# Fitting a helical minibinder to an ArsR family regulator

The surface this binder covers is mostly helical: a hydrophobic patch of phenylalanine and leucine side chains, bordered by histidines, glutamates and arginines. It belongs to an ArsR family transcriptional regulator from Gluconacetobacter. The binder is an 84-residue miniprotein with three helices.

Target sequence: MARVECGYAHPDEETVSLEAIFHALSDPYRLRIVRALAASAVPMNCGDLSFGRPKSSMSHHFRILRASGVLHTASQGVEHMNSLRREMLDRRFPGLMAAVLGEIGHSATTEASARPLTPA

Starting binder sequence: SKSKKEEKEEEIKEPMEMAKILARKYLNYVREQLAKGGGDSSGITEKFVEEAEKALEKIESKTPEEFEKDLKKLEKAEEEEEEN

Predicted structure:
Amino acid sequence: MARVECGYAHPDEETVSLEAIFHALSDPYRLRIVRALAASAVPMNCGDLSFGRPKSSMSHHFRILRASGVLHTASQGVEHMNSLRREMLDRRFPGLMAAVLGEIGHSATTEASARPLTPA
Amino acid sequence: SKSKKEEKEEEIKEPMEMAKILARKYLNYVREQLAKGGGDSSGITEKFVEEAEKALEKIESKTPEEFEKDLKKLEKAEEEEEEN
């Protein structure tokens, strides 16, 4: 009854493709969601992952991430908790999470790490 | 005139570039692992490199219209289930 309990479908491991995953990760907000989940030891609810966005815009992104095979959503009481399908992703695509999370997009996110060395 | 076509293409350019960057990054990673480990030592075999190559080729070959269509198709798969 877990499937009916959460009302979310998750693709079978065999049907997950890299192409679909890269489509799902082709958005700064969805990358931010994935990064947050990768850094978390526990599942996170939608509020934890809003990053200031309106609730009405969030379901679109979670649907894409779930359909790609990256995101798992399950009910935990009245809450819907999100996590990465990490074990499956590591099995199907070894190193994928490390590769995509080790480098943020080329433009916006290197600002903090782009601090020059001291002027000496 | 500035049309829906032009707006759509501008909206799709950034996601397309991001997808290409991520696909290239993973391909480079698996190629490096295969070259360093020589086969199965890292769990990376030629099969994973081929899969990464095919994914990059598919993404690179897409027009903006095809890219958006595939993204919407991915989203629609979830919506159809919700409809029932």

At the start, the binder's first helix lies across target Phe22 and reaches the loop around target Pro94. The second helix also meets target Phe22, along with Leu18 and Glu19. The third runs from target His23 to Arg63 and Arg66.

Each trial adds a few mutations to the running best, and they carry forward only if the result is favored over it. All structures and outcomes here are computed predictions, with no experiment to confirm them.

## The hydrophobic patch and its rim

Trial 1, P15N+K25M, is favored by the calculation. Both positions lie in the binder's first helix. Binder Asn15 rests against target Ser26 as the proline did, while binder Met25 gives up lysine's salt bridge to target Glu103 and only grazes Ala99. Some neighboring contacts disappear too, so the contacts do not explain the gain. Replacing proline, which cannot donate a backbone hydrogen bond, may help the helix. Both mutations enter the running best.

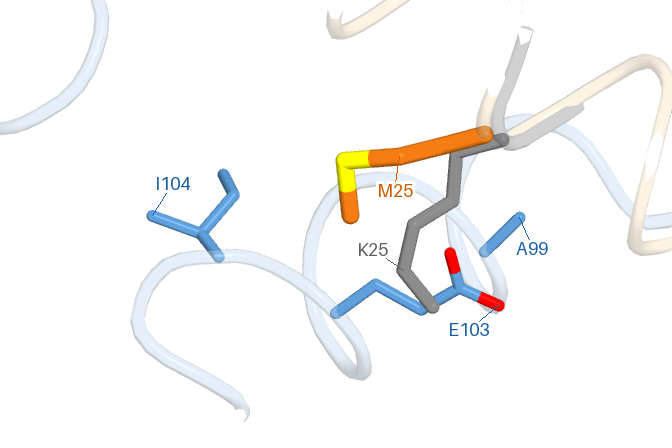
Binder K25M near target Ala99, Glu103 and Ile104, with the old side chain gray, the new one orange and target residues blue. Here and below, any dashes link polar atoms that lie close in one sampled model; the discussion ignores those that don't recur across predictions.

Trial 2 makes A55V+F67K, a predicted loss. In the second helix, binder Val55 keeps alanine's contacts with target Leu18 and Phe22 and adds Glu19. In the third, binder Lys67 stays against target His23 and gains a hydrogen bond to Ser26. However, binder Glu51 loses its salt bridge to target Arg92. Valine may crowd a tight spot, or the histidine may prefer an aromatic neighbor.

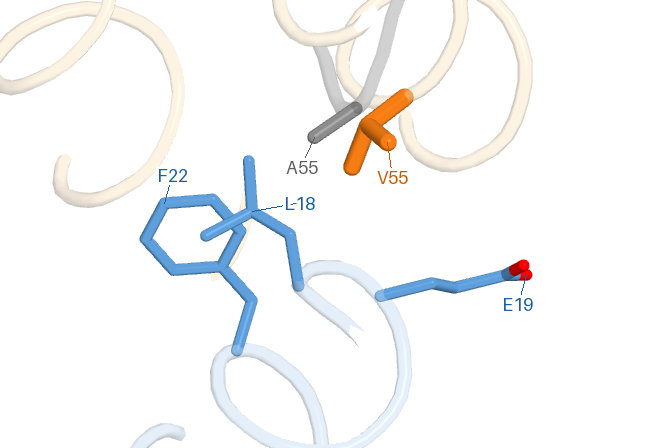
Binder A55V beside target Leu18, Glu19 and Phe22.

With K58Y+D70K+E81F, trial 3 leaves the prediction about the same. Binder Tyr58 lies against target Glu19 and His23, and the salt bridges from binder Lys58 and Lys62 to that glutamate are both gone. Binder Lys70 meets target His23 and removes a negative charge near Glu19, while binder Phe81 touches target Ala9 as its predecessor did. Reduced repulsion may offset the lost bridges.

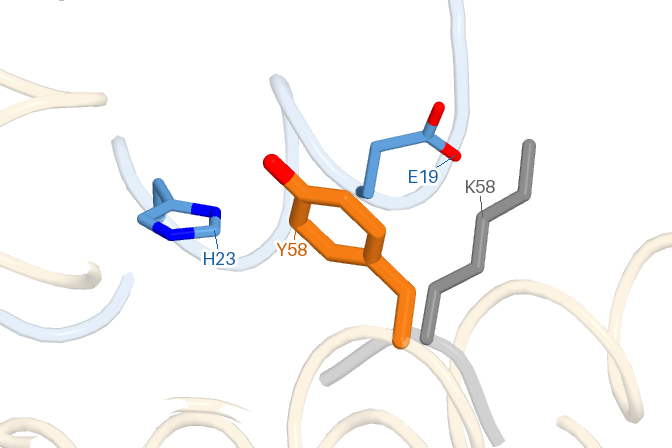
Binder K58Y with target Glu19 and His23.

Trial 4, L22R+Y26R+E78V, brings a large predicted loss. Binder Leu22 had covered target Phe22 and Leu25, and binder Tyr26 had nestled among target Leu18, Phe22, Gly95 and Leu96, hydrogen bonding to the backbone of Pro94. The arginines keep none of these contacts, and the binder shifts on the target. Binder Val78 also gives up a salt bridge to target Arg66. Charges are costly to bury, so the hydrophobic patch plausibly rejects them, though the three effects are not separated.

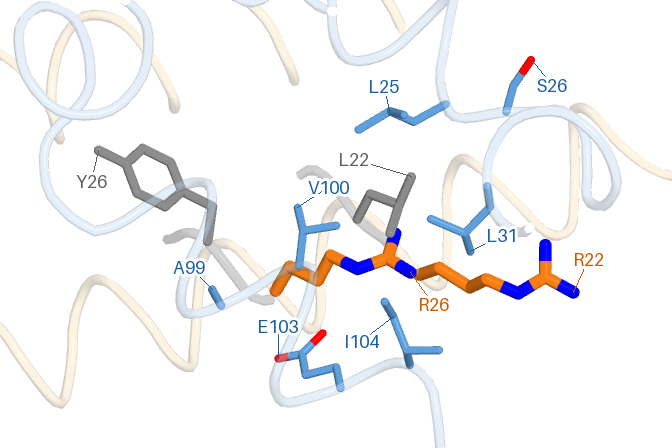
Binder L22R+Y26R near target Leu25, Ser26, Val100 and Glu103.

In trial 5, Y26L+I59L+K62Y comes out level with the running best. Binder Leu26 touches the same hydrophobic residues as tyrosine but cannot hydrogen bond to target Pro94. Binder Leu59 stays on target Phe22, and binder Tyr62 trades a salt bridge with target Glu19 for a hydrogen bond to His23. Nonpolar coverage may matter more at binder position 26 than the hydroxyl group does.

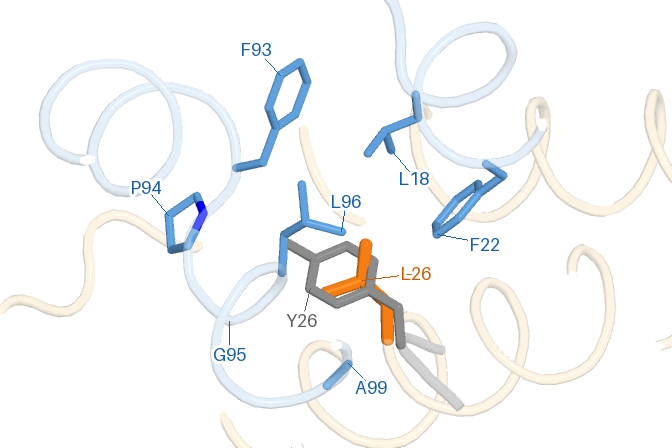
Binder Y26L among target Leu18, Phe22, Pro94, Gly95 and Leu96.

Trial 6 introduces A19R+F48Y, with no clear predicted change. Binder Arg19 extends beyond alanine's contact with target Phe22 to reach His23 and Ser26, and binder Tyr48 sits on target Pro94 as phenylalanine did. Meanwhile, binder Ala55 loses touch with target Phe22, so the extra reach may simply exchange one contact for another.

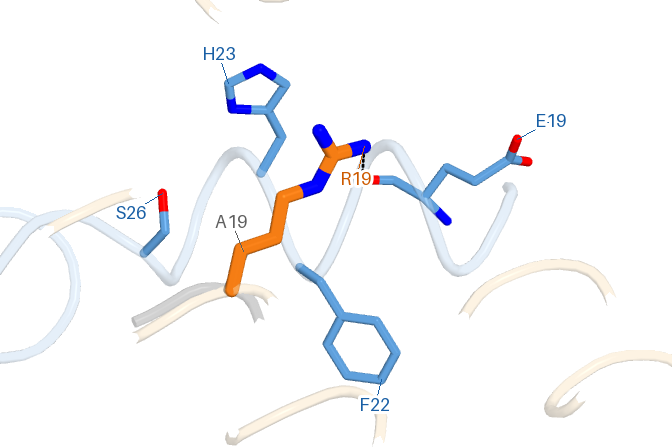
Binder A19R with target Glu19, Phe22, His23 and Ser26.

## The edges at target Ala99 and Arg63

Trial 7, M25S+N84Y, is neutral in the calculation. Binder Ser25 loses methionine's faint touch on target Ala99, and binder residue 84, at the end of the chain, has no stable contact as either asparagine or tyrosine. Neither side chain appears to carry much of the interface.

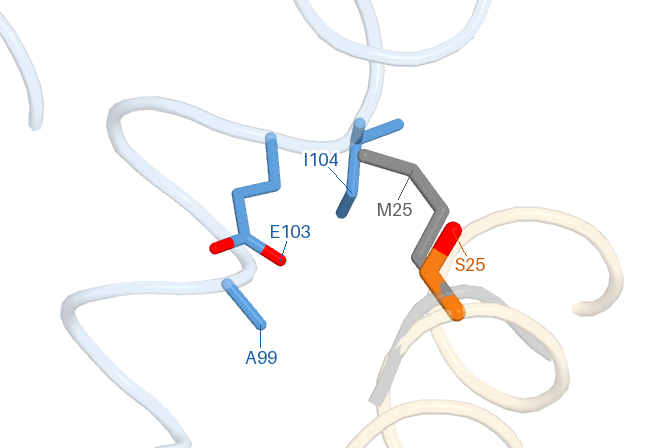
Binder M25S near target Ala99, Glu103 and Ile104.

The prediction for trial 8, M25L+E75D+N84Q, is essentially unchanged. Binder Leu25 settles against target Ala99 more fully than methionine, and binder Gln84 finds no lasting partner. In the third helix, binder Asp75 is shorter than glutamate but still reaches target His60 and Ile64 and keeps the salt bridge to Arg63.

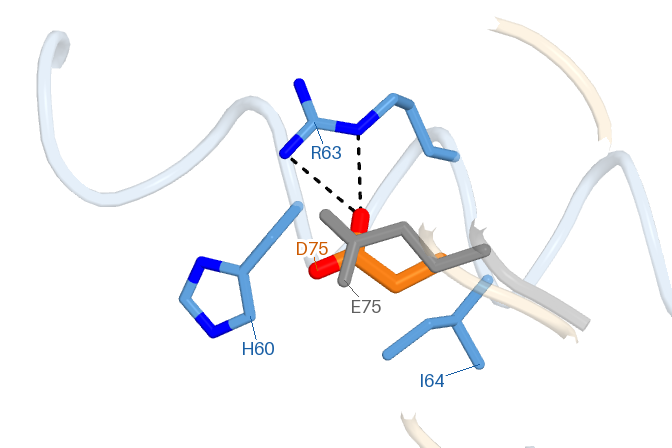
Binder E75D beside target His60, Arg63 and Ile64.

Trial 9 applies just E75D+N84Q and also roughly ties the running best. Binder Asp75 retains both glutamate's hydrogen bond to target His60 and its salt bridge to Arg63, suggesting that either acid suits this basic edge. Comparison with trial 8 isolates M25L, which makes little difference.

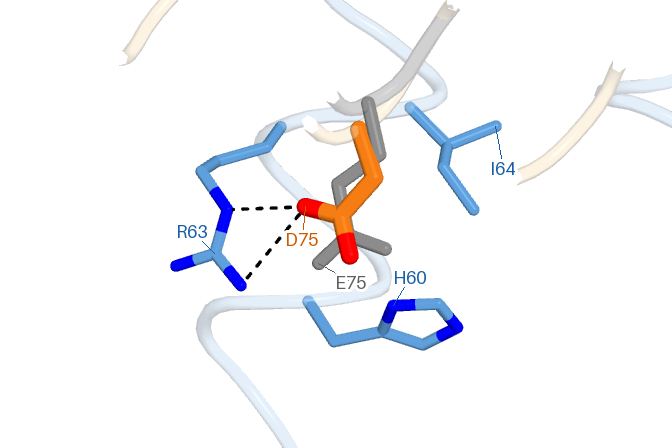
Target His60, Arg63 and Ile64 around binder E75D.

## Around target Phe22 and His23

Trial 10, A55M+E81D, is disfavored by the calculation. Like valine before it, binder Met55 adds target Glu19 to the existing contacts with Leu18 and Phe22. Binder Asp81 keeps glutamate's charge and its contact with target Ala9. Both larger replacements for binder Ala55 have now accompanied a loss, which hints that the second helix needs to lie close to the target, although neither was tested alone.

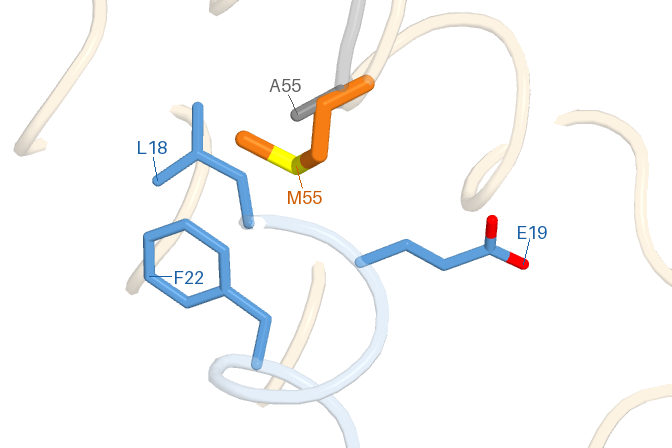
Binder A55M with target Leu18, Glu19 and Phe22.

For trial 11, M25L+I59Y+E79Q gives a predicted loss. Binder Leu25 reaches target Ala99 and Gly105, but this mutation was neutral earlier, so suspicion falls on the other two. Binder Tyr59 adds target His23 to isoleucine's contact with Phe22, while binder Lys58 stops resting against target Glu19. Binder Gln79 remains beside target Arg63 without a complementary charge. Either the added bulk or the missing charge could be responsible.

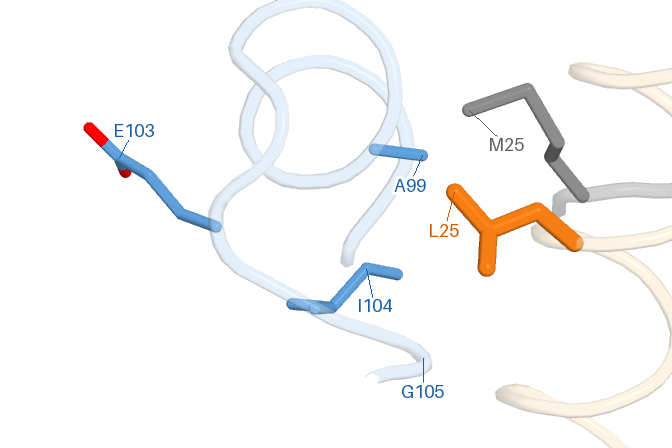
Binder M25L near target Ala99, Glu103, Ile104 and Gly105.

Trial 12 combines Y26L+F67T, and the calculation disfavors it. Binder Leu26 loses the hydrogen bond to target Pro94 and, this time, the contact with Leu96. Binder Thr67 still touches target His23, but threonine offers much less surface than a phenyl ring. Since Y26L was tolerated in trial 5, and trial 2 also removed binder Phe67, losing that ring is the likelier cause.

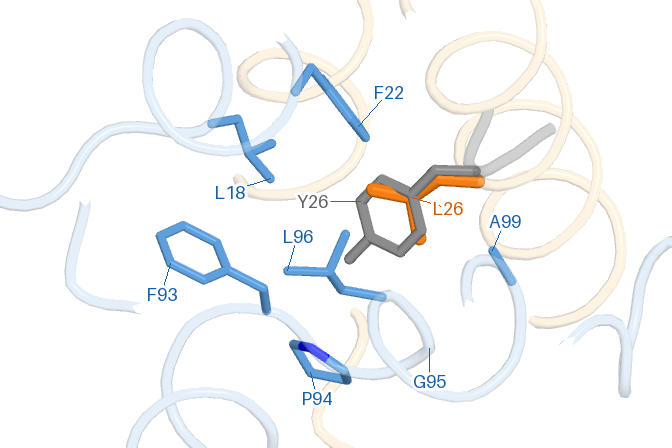
Binder Y26L beside target Leu18, Phe22 and the stretch from Phe93 to Leu96.

## The binder's tail and first helix

In trial 13, E81W+N84Q produces neither a predicted gain nor a loss. Binder Trp81 spreads over target Ala2, Ala9 and Pro11, where glutamate met only Ala9, and binder Gln84 again has no settled contact. These residues lie near the ends of both chains, where flexibility may make added contact worth little.

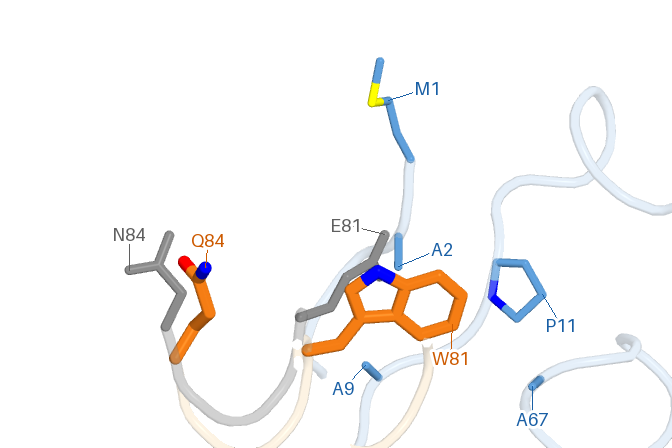
Binder E81W+N84Q with target Met1, Ala2, Ala9, Pro11 and Ala67.

Trial 14, A19I+A23F+Y29V, is a predicted loss. The two binder alanines had touched only target Phe22. Now binder Ile19 also reaches target Leu25 and Ser26, and binder Phe23 reaches target Leu18. In exchange, binder Leu22 loses target Leu25, binder Ala55 loses target Leu18, and binder Val29 drops tyrosine's contact with target Gly95. The bulkier side chains may be displacing neighbors that already fit.

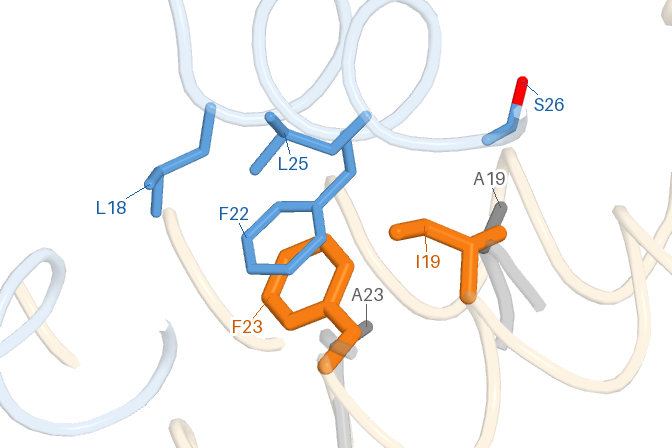
Binder A19I+A23F beside target Leu18, Phe22, Leu25 and Ser26.

M25K+E82D, in trial 15, leaves the calculation about even. Restoring binder Lys25 restores the salt bridge to target Glu103 and adds a hydrogen bond to the backbone of Ala99. In the tail, binder Asp82 loses glutamate's contact with target Tyr8. The tolerance of binder position 25 points indirectly to P15N as the more useful part of trial 1.

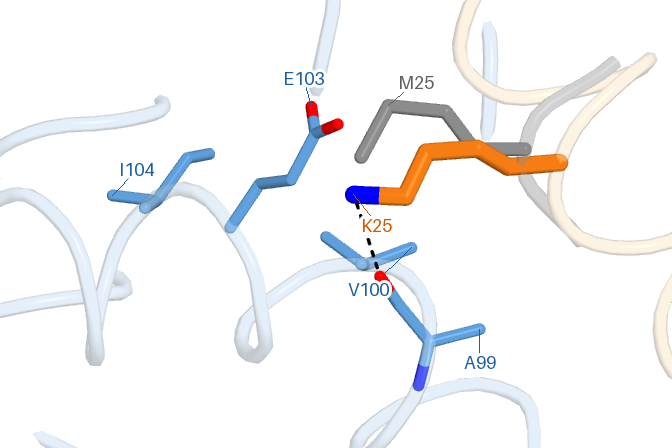
Binder M25K with target Ala99, Val100, Glu103 and Ile104.

Trial 16 brings in N15Y+Y26W and is disfavored by the calculation. Binder Tyr15 extends from target Ser26 to Asp27 and Pro28, hydrogen bonding to the aspartate. Binder Trp26 preserves the hydrogen bond to target Pro94 but swaps contact with target Phe22 for Phe93. Leaving that central ring may be costly, though the added contacts make this loss hard to assign.

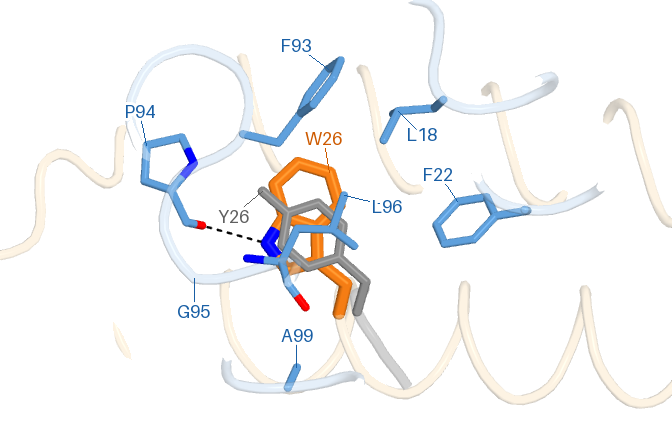
Binder Y26W among target Leu18, Phe22, Phe93, Pro94 and Leu96.

## The second helix and target Pro94

Trial 17, F48N+L56Y+E82D, yields a predicted gain and becomes the running best. Binder Phe48 had rested on target Pro94, whereas Asn48 only brushes target Arg92 and Pro94. Binder position 56 has no lasting target contact before or after, and binder Asp82 again lets go of target Tyr8. The contacts do not account for the gain. E82D was part of a neutral trial earlier, so the two second-helix mutations may be responsible, perhaps by changing how the binder's own helices fit together.

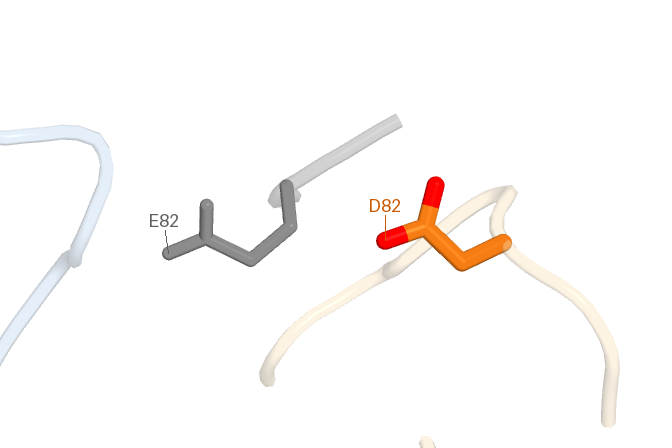
Binder E82D, with the old binder laid onto the new pose and no target residue close enough to draw.

## The whole interface

The best design overall comes from trial 17 and carries P15N+K25M+F48N+L56Y+E82D. The calculation favors it over the starting design and predicts its interface with confidence.

Final binder sequence: SKSKKEEKEEEIKENMEMAKILARMYLNYVREQLAKGGGDSSGITEKNVEEAEKAYEKIESKTPEEFEKDLKKLEKAEEEEDEN

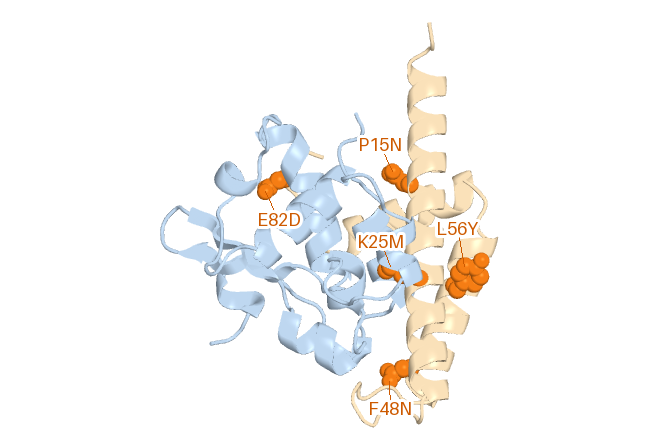
The final complex, with the target pale blue, the binder pale orange and side chains that differ from the start as orange spheres.

The predictions favor a binder that covers target Leu18, Phe22 and Leu25 with closely fitted, mostly nonpolar side chains. Binder Leu22, Tyr26 and Ile59 supply that cover, with small alanines at binder positions 23 and 55. Tyrosine at 26 also hydrogen bonds to the target backbone, although leucine passes in one combination. Beside the patch, the results lean toward keeping binder Phe67 against target His23.

At the basic edge, the favored designs keep acids at binder positions 51, 75 and 78, facing target Arg92, Arg63 and Arg66 respectively, and either aspartate or glutamate serves at 75. The salt bridges to target Glu19 look more negotiable, and binder positions 25 and 84 accept varied chemistry.

The predictions argue most strongly against the combination that puts charges at binder positions 22 and 26 and removes the acid at 78. More tentatively, they discourage extra bulk at binder positions 23, 55 and 59 and the loss of the ring at 67. Added contacts alone are a poor guide here: both predicted gains come from mutations that leave the side chains over target Phe22 as they were.